# Mutating a minibinder against an MPN domain-containing protein

The target was the MPN domain-containing protein from Sphingobium phenoxybenzoativorans.

Target sequence: MRSDEALPTLAPAATDNEQALVIFIDEACSPVHLLPLRGHPGHVALPMRTIVEEALVRQCRFLLLYHGHGAGDPSPSPDDILTTRLLCRLLKPLHIRLADHVIYAGKRRFSFRQSGLL

Starting binder sequence: SKEEIKEDIKIRLQAFKSVFKNKKKEFRNMENPTADDVRRLKAKGGKKLLLFLKKVKKLYKKIGNKKGVKKVKKKIKKYKKFQKKLRKRIKELE

Co-folded model of the target and the binder:
């Protein structure tokens, strides 16, 4: 049985306030591409075009999104929620599922999936 | 909202254009390809690009943009023609 241990378990190492990582996962639950993203504090503009371009050309079935808030509250901002919903809409016709969007702040985390936002 | 639909259209068309341009460039630059090389190129985007364009067509219809519908129909025809060209090339190499 495959386990989630085959997926990268680390958020991107950060020298900046906010970072993100998109993990592209195939049907066998193996990561096929990692897209590290440098965040800007309070800026929720994920590079949707780049994410979608990679999703179009790779054989992936799932995406996993990690997003750091630096110090503070891991709760999603309104822009985080809107951006995540847009990403799900863009992926839907491709039959690619956003498995989760996890926001972390230090040792605390927020899961969109566990919170019912996905 | 109408703004969300326009943003959706924009992103899908930009992604389609980028991927299709790269596929055409890669095909032009192939030297002595095997059938598998062309098969892998054909699979890049594959049916996903058609699904994007069909979605864009639906979205243009929803916001009443008749010029957009006409333009995306042309893109669908061009992409299908290119994919047929790759399929023909694969058969020649088999």
């Amino acid at each position: 049985m495959r386990s989630d241990e085959a997926l990268p378990t680390l958020a991107p190492a950060a020298t900046d306030n906010e970072q993100a990582l998109v993990i592209f996962i195939d049907e066998a639950c193996s990561p096929v591409h990692l897209l590290p993203l440098r965040g800007h504090p309070g800026h929720v503009a994920l590079p949707m075009r780049t994410i979608v371009e990679e999703a179009l050309v790779r054989q992936c079935r799932f995406l996993l999104l990690y997003h750091g808030h630096g110090a503070g509250d891991p709760s999603p901002s309104p822009d985080d929620i809107l951006t995540t919903r847009l990403l799900c809409r863009l992926l839907k016709p491709l039959h690619i599922r956003l498995a989760d969007h996890v926001i972390y702040a230090g040792k605390r985390r927020f899961s969109f999936r566990q919170s019912g936002l996905l | 909202s109408k703004e969300e639909i326009k943003e959706d259209i924009k992103i899908r068309l930009q992604a389609f254009k980028s991927v299709f341009k790269n596929k055409k460039k890669e095909f032009r630059n192939m030297e002595n390809p095997t059938a598998d090389d062309v098969r892998r190129l054909k699979a890049k985007g594959g049916k996903k690009l058609l699904l994007f364009l069909k979605k864009v067509k639906k979205l243009y219809k929803k916001i009443g943009n008749k010029k957009g519908v006409k333009k995306v129909k042309k893109k669908i025809k061009k992409y299908k023609k290119f994919q047929k060209k790759l399929r023909k090339r694969i058969k020649e190499l088999e």

All structures and binding changes described here are a computer model's predictions, not experimental observations.

## Contacts with the target's Glu53 and Pro93

The first variant was S18N, in binder helix 1, where Ser18 lay against the target's Glu53 and hydrogen-bonded to it. The mutation was predicted to be neutral, so the starting design remained the current lead. Asn18 made the same contacts, suggesting that either small hydrogen-bond donor suited the carboxylate.

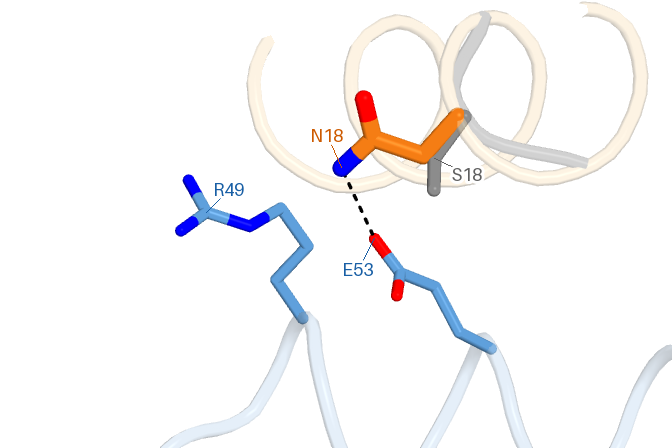
S18N near the target's Arg49 and Glu53, with the old side chain in gray, the new one in orange and target residues in blue. Each close-up shows one of several predicted models, with close polar atoms joined by dashes; the discussion ignores those that don't recur across predictions.

K55Q changed a helix 3 lysine that had no consistent contact with the target. Predicted affinity hardly moved, and the mutation was set aside. Gln55 only grazed the target's Pro93, probably too lightly to matter.

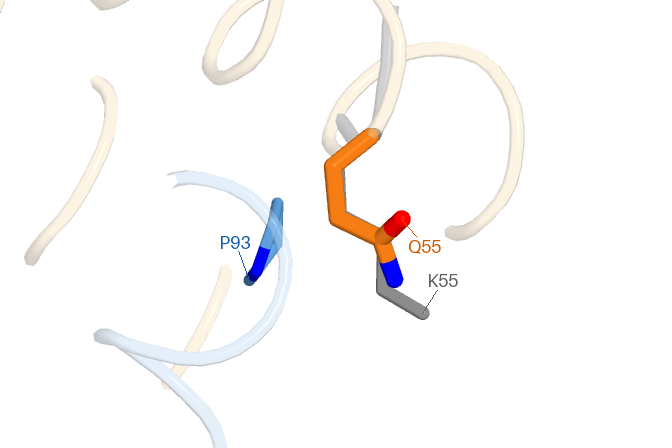
K55Q beside the target's Pro93.

## The hydrophobic surface around the target's Leu90

D8Q replaced a helix 1 aspartate that just brushed the target's Leu90. It was predicted to boost binding and became the current lead. Gln8 rested properly against Leu90, although the binder's Arg12 lost its hydrogen bond to that residue's backbone. A longer, uncharged side chain was plausibly a better neighbor for leucine than a short carboxylate.

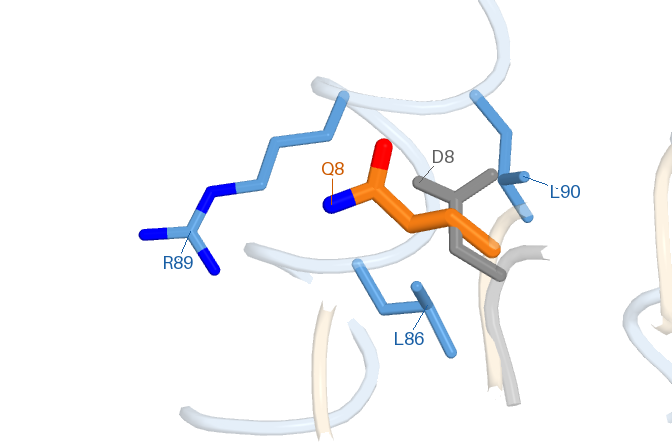
D8Q with the target's Leu86, Arg89 and Leu90.

E4D/I11A shortened two helix 1 side chains: Glu4, which formed a salt bridge with the target's Arg89, and Ile11, which sat against its Met48 and Leu90. Predicted affinity decreased sharply, and the pair was discarded. The model could not place this binder reliably, so there were no new contacts to read. Alanine may have left a hydrophobic gap, but the aspartate's shorter reach could also have contributed.

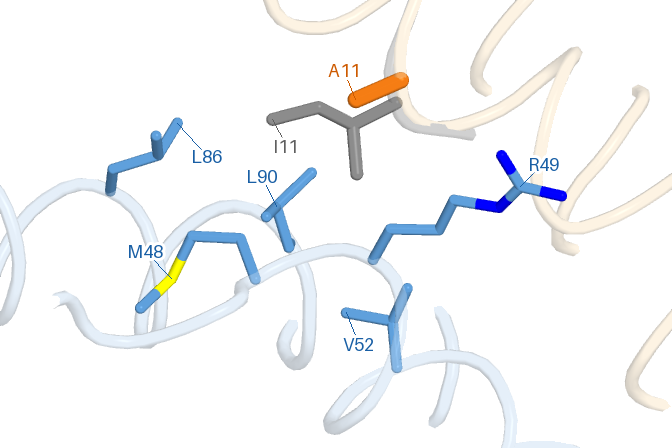
I11A near the target's Met48, Leu86 and Leu90, with the variant overlaid on the earlier design's pose.

In helix 3, F52L replaced a phenylalanine touching the target's Val52, Leu56 and Leu94. The modelled interface improved, making this the current lead. The binder's Leu52 kept the contacts with both target leucines and gave up the valine. Leucine suits such an oily patch, but the contacts alone did not explain the gain.

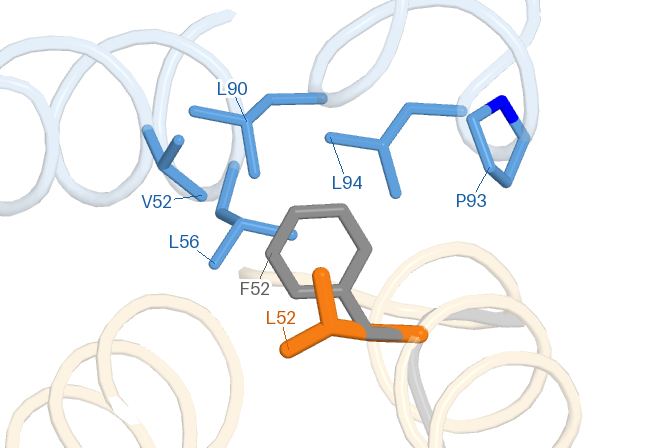
F52L among the target's Val52, Leu56, Leu90, Pro93 and Leu94.

Next came E7L, at a helix 1 glutamate in marginal contact with the target's Leu86. This was predicted to diminish binding and was dropped. Leu7 did settle against Leu86, so the added hydrophobic contact left the result unexplained. Losing a negative charge from a lysine-rich binder was one possible cost.

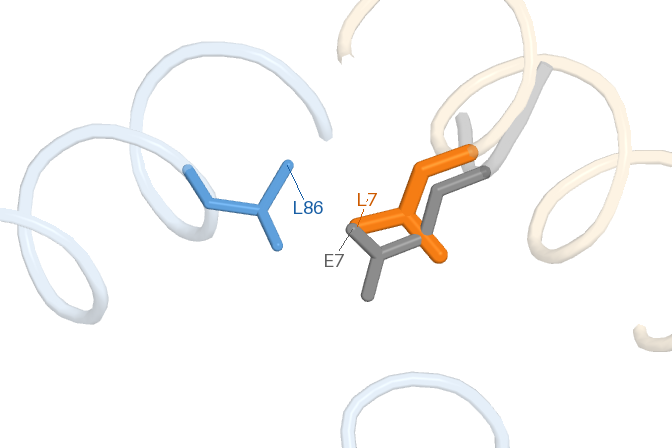
E7L next to the target's Leu86.

## Helix 3 and the target's Pro93 to His95

L51T altered a helix 3 leucine that lightly touched the target's Pro93 and His95. The modelled interface deteriorated, and Leu51 stayed. Thr51 still skimmed Pro93 but no longer reached His95. Threonine is shorter, more polar and less comfortable in a helix, any of which might have mattered.

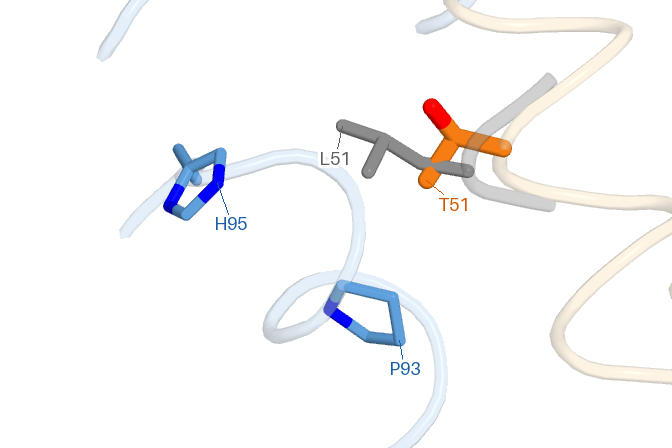
L51T with the target's Pro93 and His95.

L52Y revisited the binder leucine lying against the target's Leu56 and Leu94. Predicted affinity was essentially unchanged, so the current lead kept leucine. Tyr52 additionally reached the target's Val52, Leu90 and Pro93 and hydrogen-bonded to the Leu90 backbone, while the binder's Gln8 picked up the target's Arg89. There was apparently room for a ring, so size alone could not explain leucine's earlier advantage over phenylalanine.

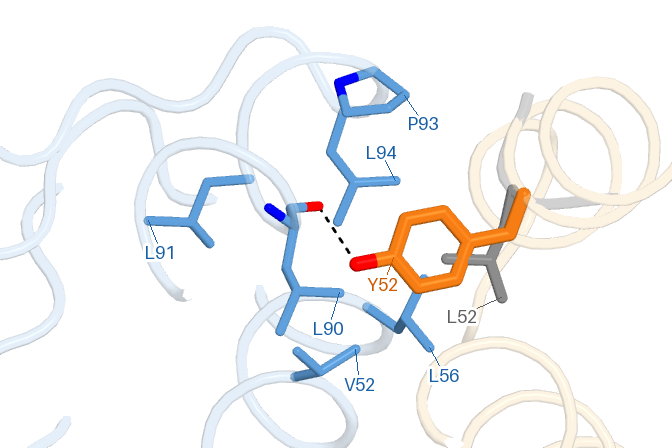
L52Y among the target's Val52, Leu56, Leu90, Pro93 and Leu94.

## Around the target's Arg49, Leu56 and Arg89

Q14E/K55Q combined mutations in helices 1 and 3. Gln14 lay along the target's Arg49, and Lys55 by now rested on its Pro93. The pair was predicted to be beneficial and became the current lead. Both new residues kept the same partners. Glutamate beside arginine could be electrostatically favorable, though no salt bridge appeared. K55Q had been neutral in an earlier background, but Q14E was never tested alone, so the credit stayed with the pair.

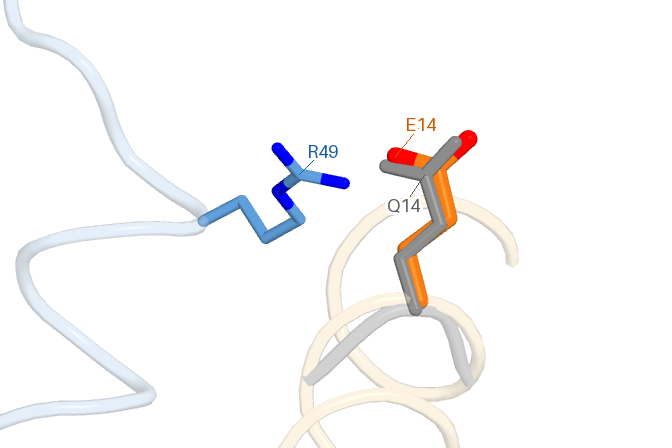
Q14E beside the target's Arg49.

E4D/L49E changed the binder's Glu4, salt-bridged to the target's Arg89, and its helix 3 Leu49, which leaned on the target's Leu56. Predicted affinity decreased, and neither mutation was kept. Asp4 preserved the salt bridge, whereas Glu49 scarcely reached Leu56. The binder's Gly45 lost its backbone hydrogen bond to Leu56, and its Lys48 replaced Leu51 against the target's Leu94. A charge beside Leu56 may have unsettled this region, although a cost from E4D could not be excluded.

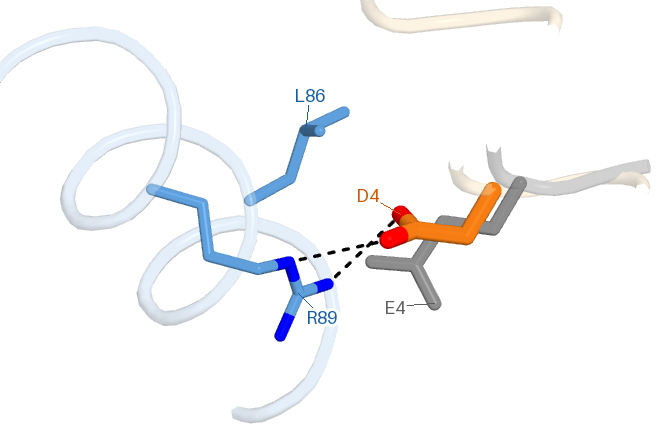
E4D near the target's Leu86 and Arg89.

S18N/K44I changed the serine bonded to the target's Glu53 and a binder loop lysine that grazed its Leu56 and Val57. The modelled interface was about as good as before, and the current lead stood. Asn18 kept the hydrogen bond, Ile44 nestled against Val57, and the binder's Ile11 gained contact with the target's Arg49. The extra packing brought no evident net benefit.

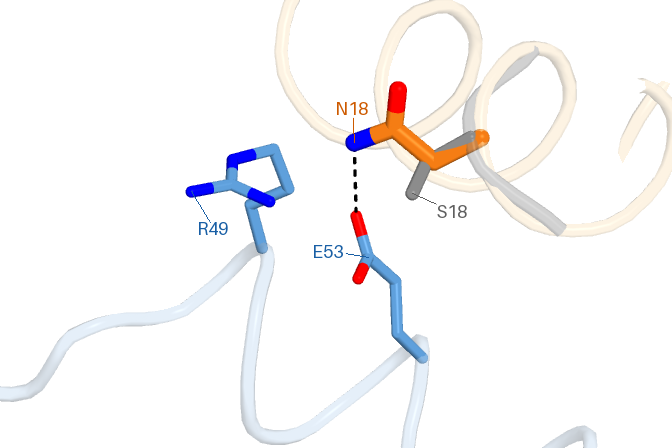
S18N near the target's Arg49 and Glu53.

S1G/Q8Y changed the binder's N-terminal serine, which had no lasting target contact, and Gln8, then touching the target's Leu86 and Leu90. The variant was predicted to diminish binding severely and was rejected. Gly1 stayed clear of the target. Tyr8 retained Leu86 and hydrogen-bonded to Arg89 but left Leu90, while the binder's Leu51 lost the target's Leu94. The bulky ring may have shifted the binder, though it was not tested separately.

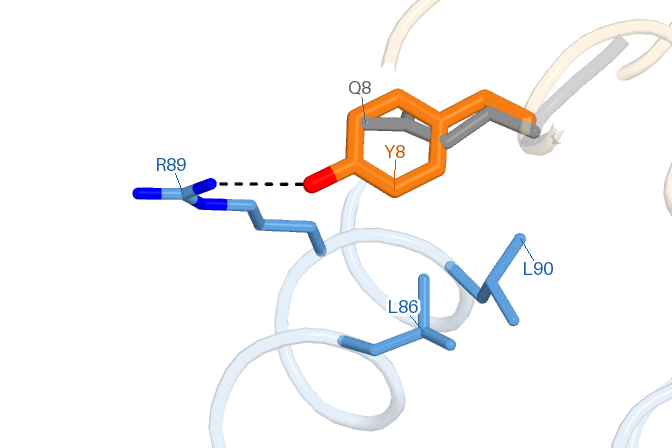
Q8Y with the target's Leu86, Arg89 and Leu90.

K48F/L51Y put two aromatic residues into helix 3. Lys48 had hydrogen-bonded to the backbone of the target's Ala55 and Arg58 and touched its Leu56, while Leu51 lay against its Leu94. The pair was predicted to be strongly deleterious and was not carried forward. No dependable binding pose emerged. Phenylalanine cannot donate lysine's hydrogen bonds, and either ring might have crowded the interface.

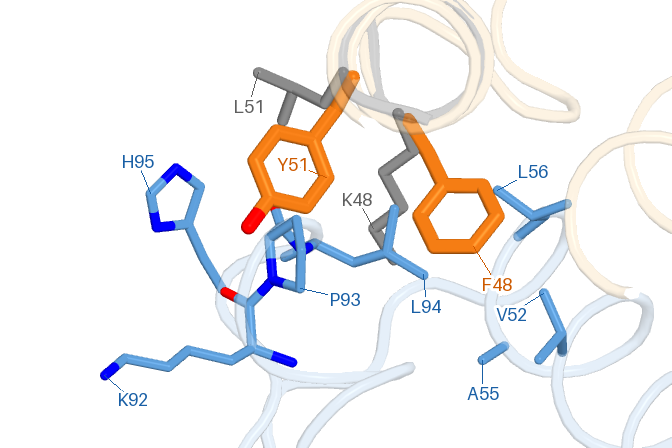
K48F/L51Y near the target's Ala55, Leu56, Leu94 and His95, with the variant overlaid on the earlier design's pose.

S18N/L49M paired the change opposite the target's Glu53 with one at the leucine contacting its Leu56. Predicted affinity increased, and this became the current lead. Asn18 and Met49 kept their predecessors' contacts. Flexible methionine may have fitted Leu56 better while remaining nonpolar, unlike the earlier glutamate. That was only an inference: S18N had looked neutral before, but L49M was never tried alone.

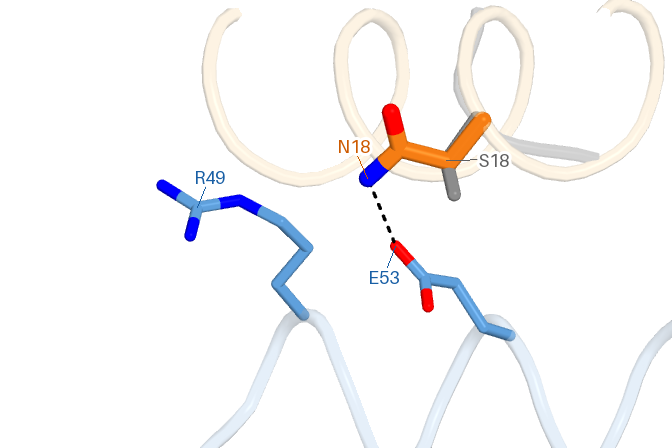
S18N beside the target's Arg49 and Glu53.

## Helix 4 and helix 1

I76M changed a helix 4 isoleucine with no persistent target contact. It was predicted to leave binding much the same and was not adopted. Met76 also stayed away from the target, which probably explained the lack of effect, although the binder's Lys48 lost its hydrogen bond to the target's Ala55.

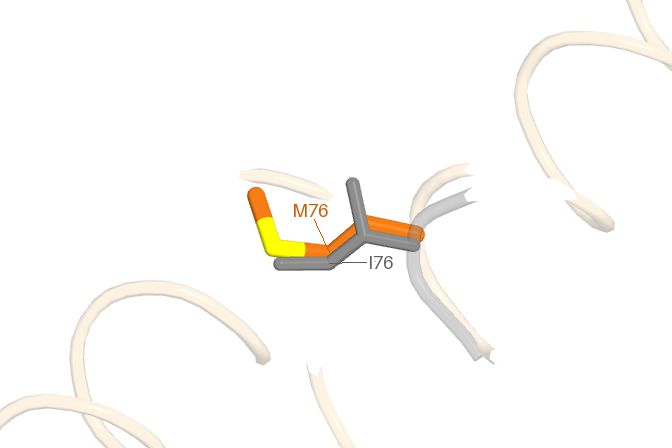
I76M, with no target residue close enough to be drawn.

R12L replaced a helix 1 arginine that lay against the target's Leu90 and hydrogen-bonded to its Arg89 backbone. The mutation was predicted to boost binding and was kept. Leu12 held the Leu90 contact without that bond. The binder's Gln8 gained contact with Leu90, Ile11 with Arg49, and Ala43 formed a backbone hydrogen bond to Gln59. Meanwhile, its Val19 and Lys48 left the target's Leu56, and Lys48 lost its bond to Ala55. Removing a positive charge near Arg89 while keeping a nonpolar contact may have let the binder seat better.

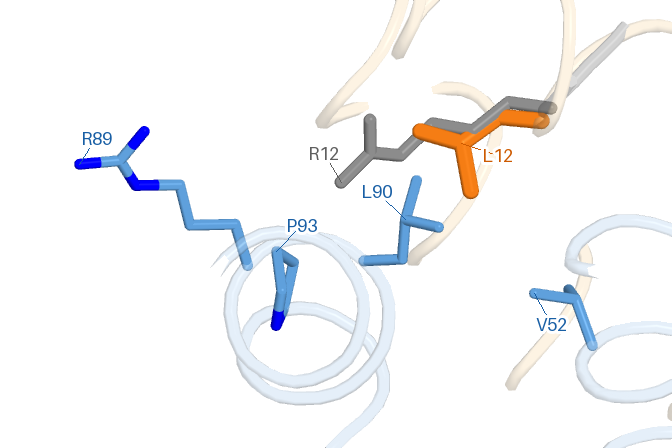
R12L with the target's Val52, Arg89, Leu90 and Pro93.

## What the target wants from a binder

The best design carried D8Q/R12L/Q14E/S18N/L49M/F52L/K55Q. Its predicted binding was far better than the starting design's, with a confidently modelled interface.

Final binder sequence: SKEEIKEQIKILLEAFKNVFKNKKKEFRNMENPTADDVRRLKAKGGKKMLLLLKQVKKLYKKIGNKKGVKKVKKKIKKYKKFQKKLRKRIKELE

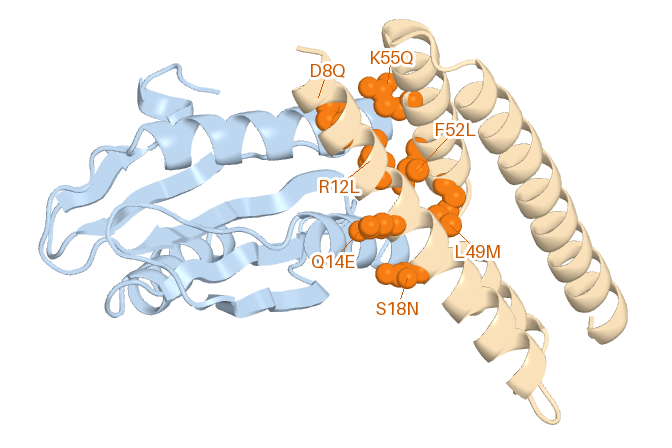
The final complex, with the target in pale blue, the binder in pale orange and side chains that differ from the start as orange spheres.

The predictions favored nonpolar side chains on the target's hydrophobic helical surface. Binder Ile11 and Leu12 covered Leu90, helped by uncharged Gln8. Binder Ala15 and Val19 met Val52 and Val57, respectively, and Leu51 and Leu52 met Leu94, with tyrosine tolerated at position 52. Methionine at binder position 49 belonged to a favorable pair, although it showed no contact in the final model.

Around that surface, the favored design placed Glu4 and Glu14 by the target's Arg89 and Arg49, and a small hydrogen-bond donor at position 18 opposite Glu53. The binder's Gly45 and Lys48 hydrogen-bonded to the target's backbone at Leu56 and Leu94, respectively.

The predictions argued against leucine at binder position 7 and threonine at 51. They also disfavored variants containing aspartate at 4, alanine at 11, glutamate at 49, or aromatic rings at 8, 48 and 51, though each of those was tested only in a pair. Added contacts alone were a poor guide to predicted affinity.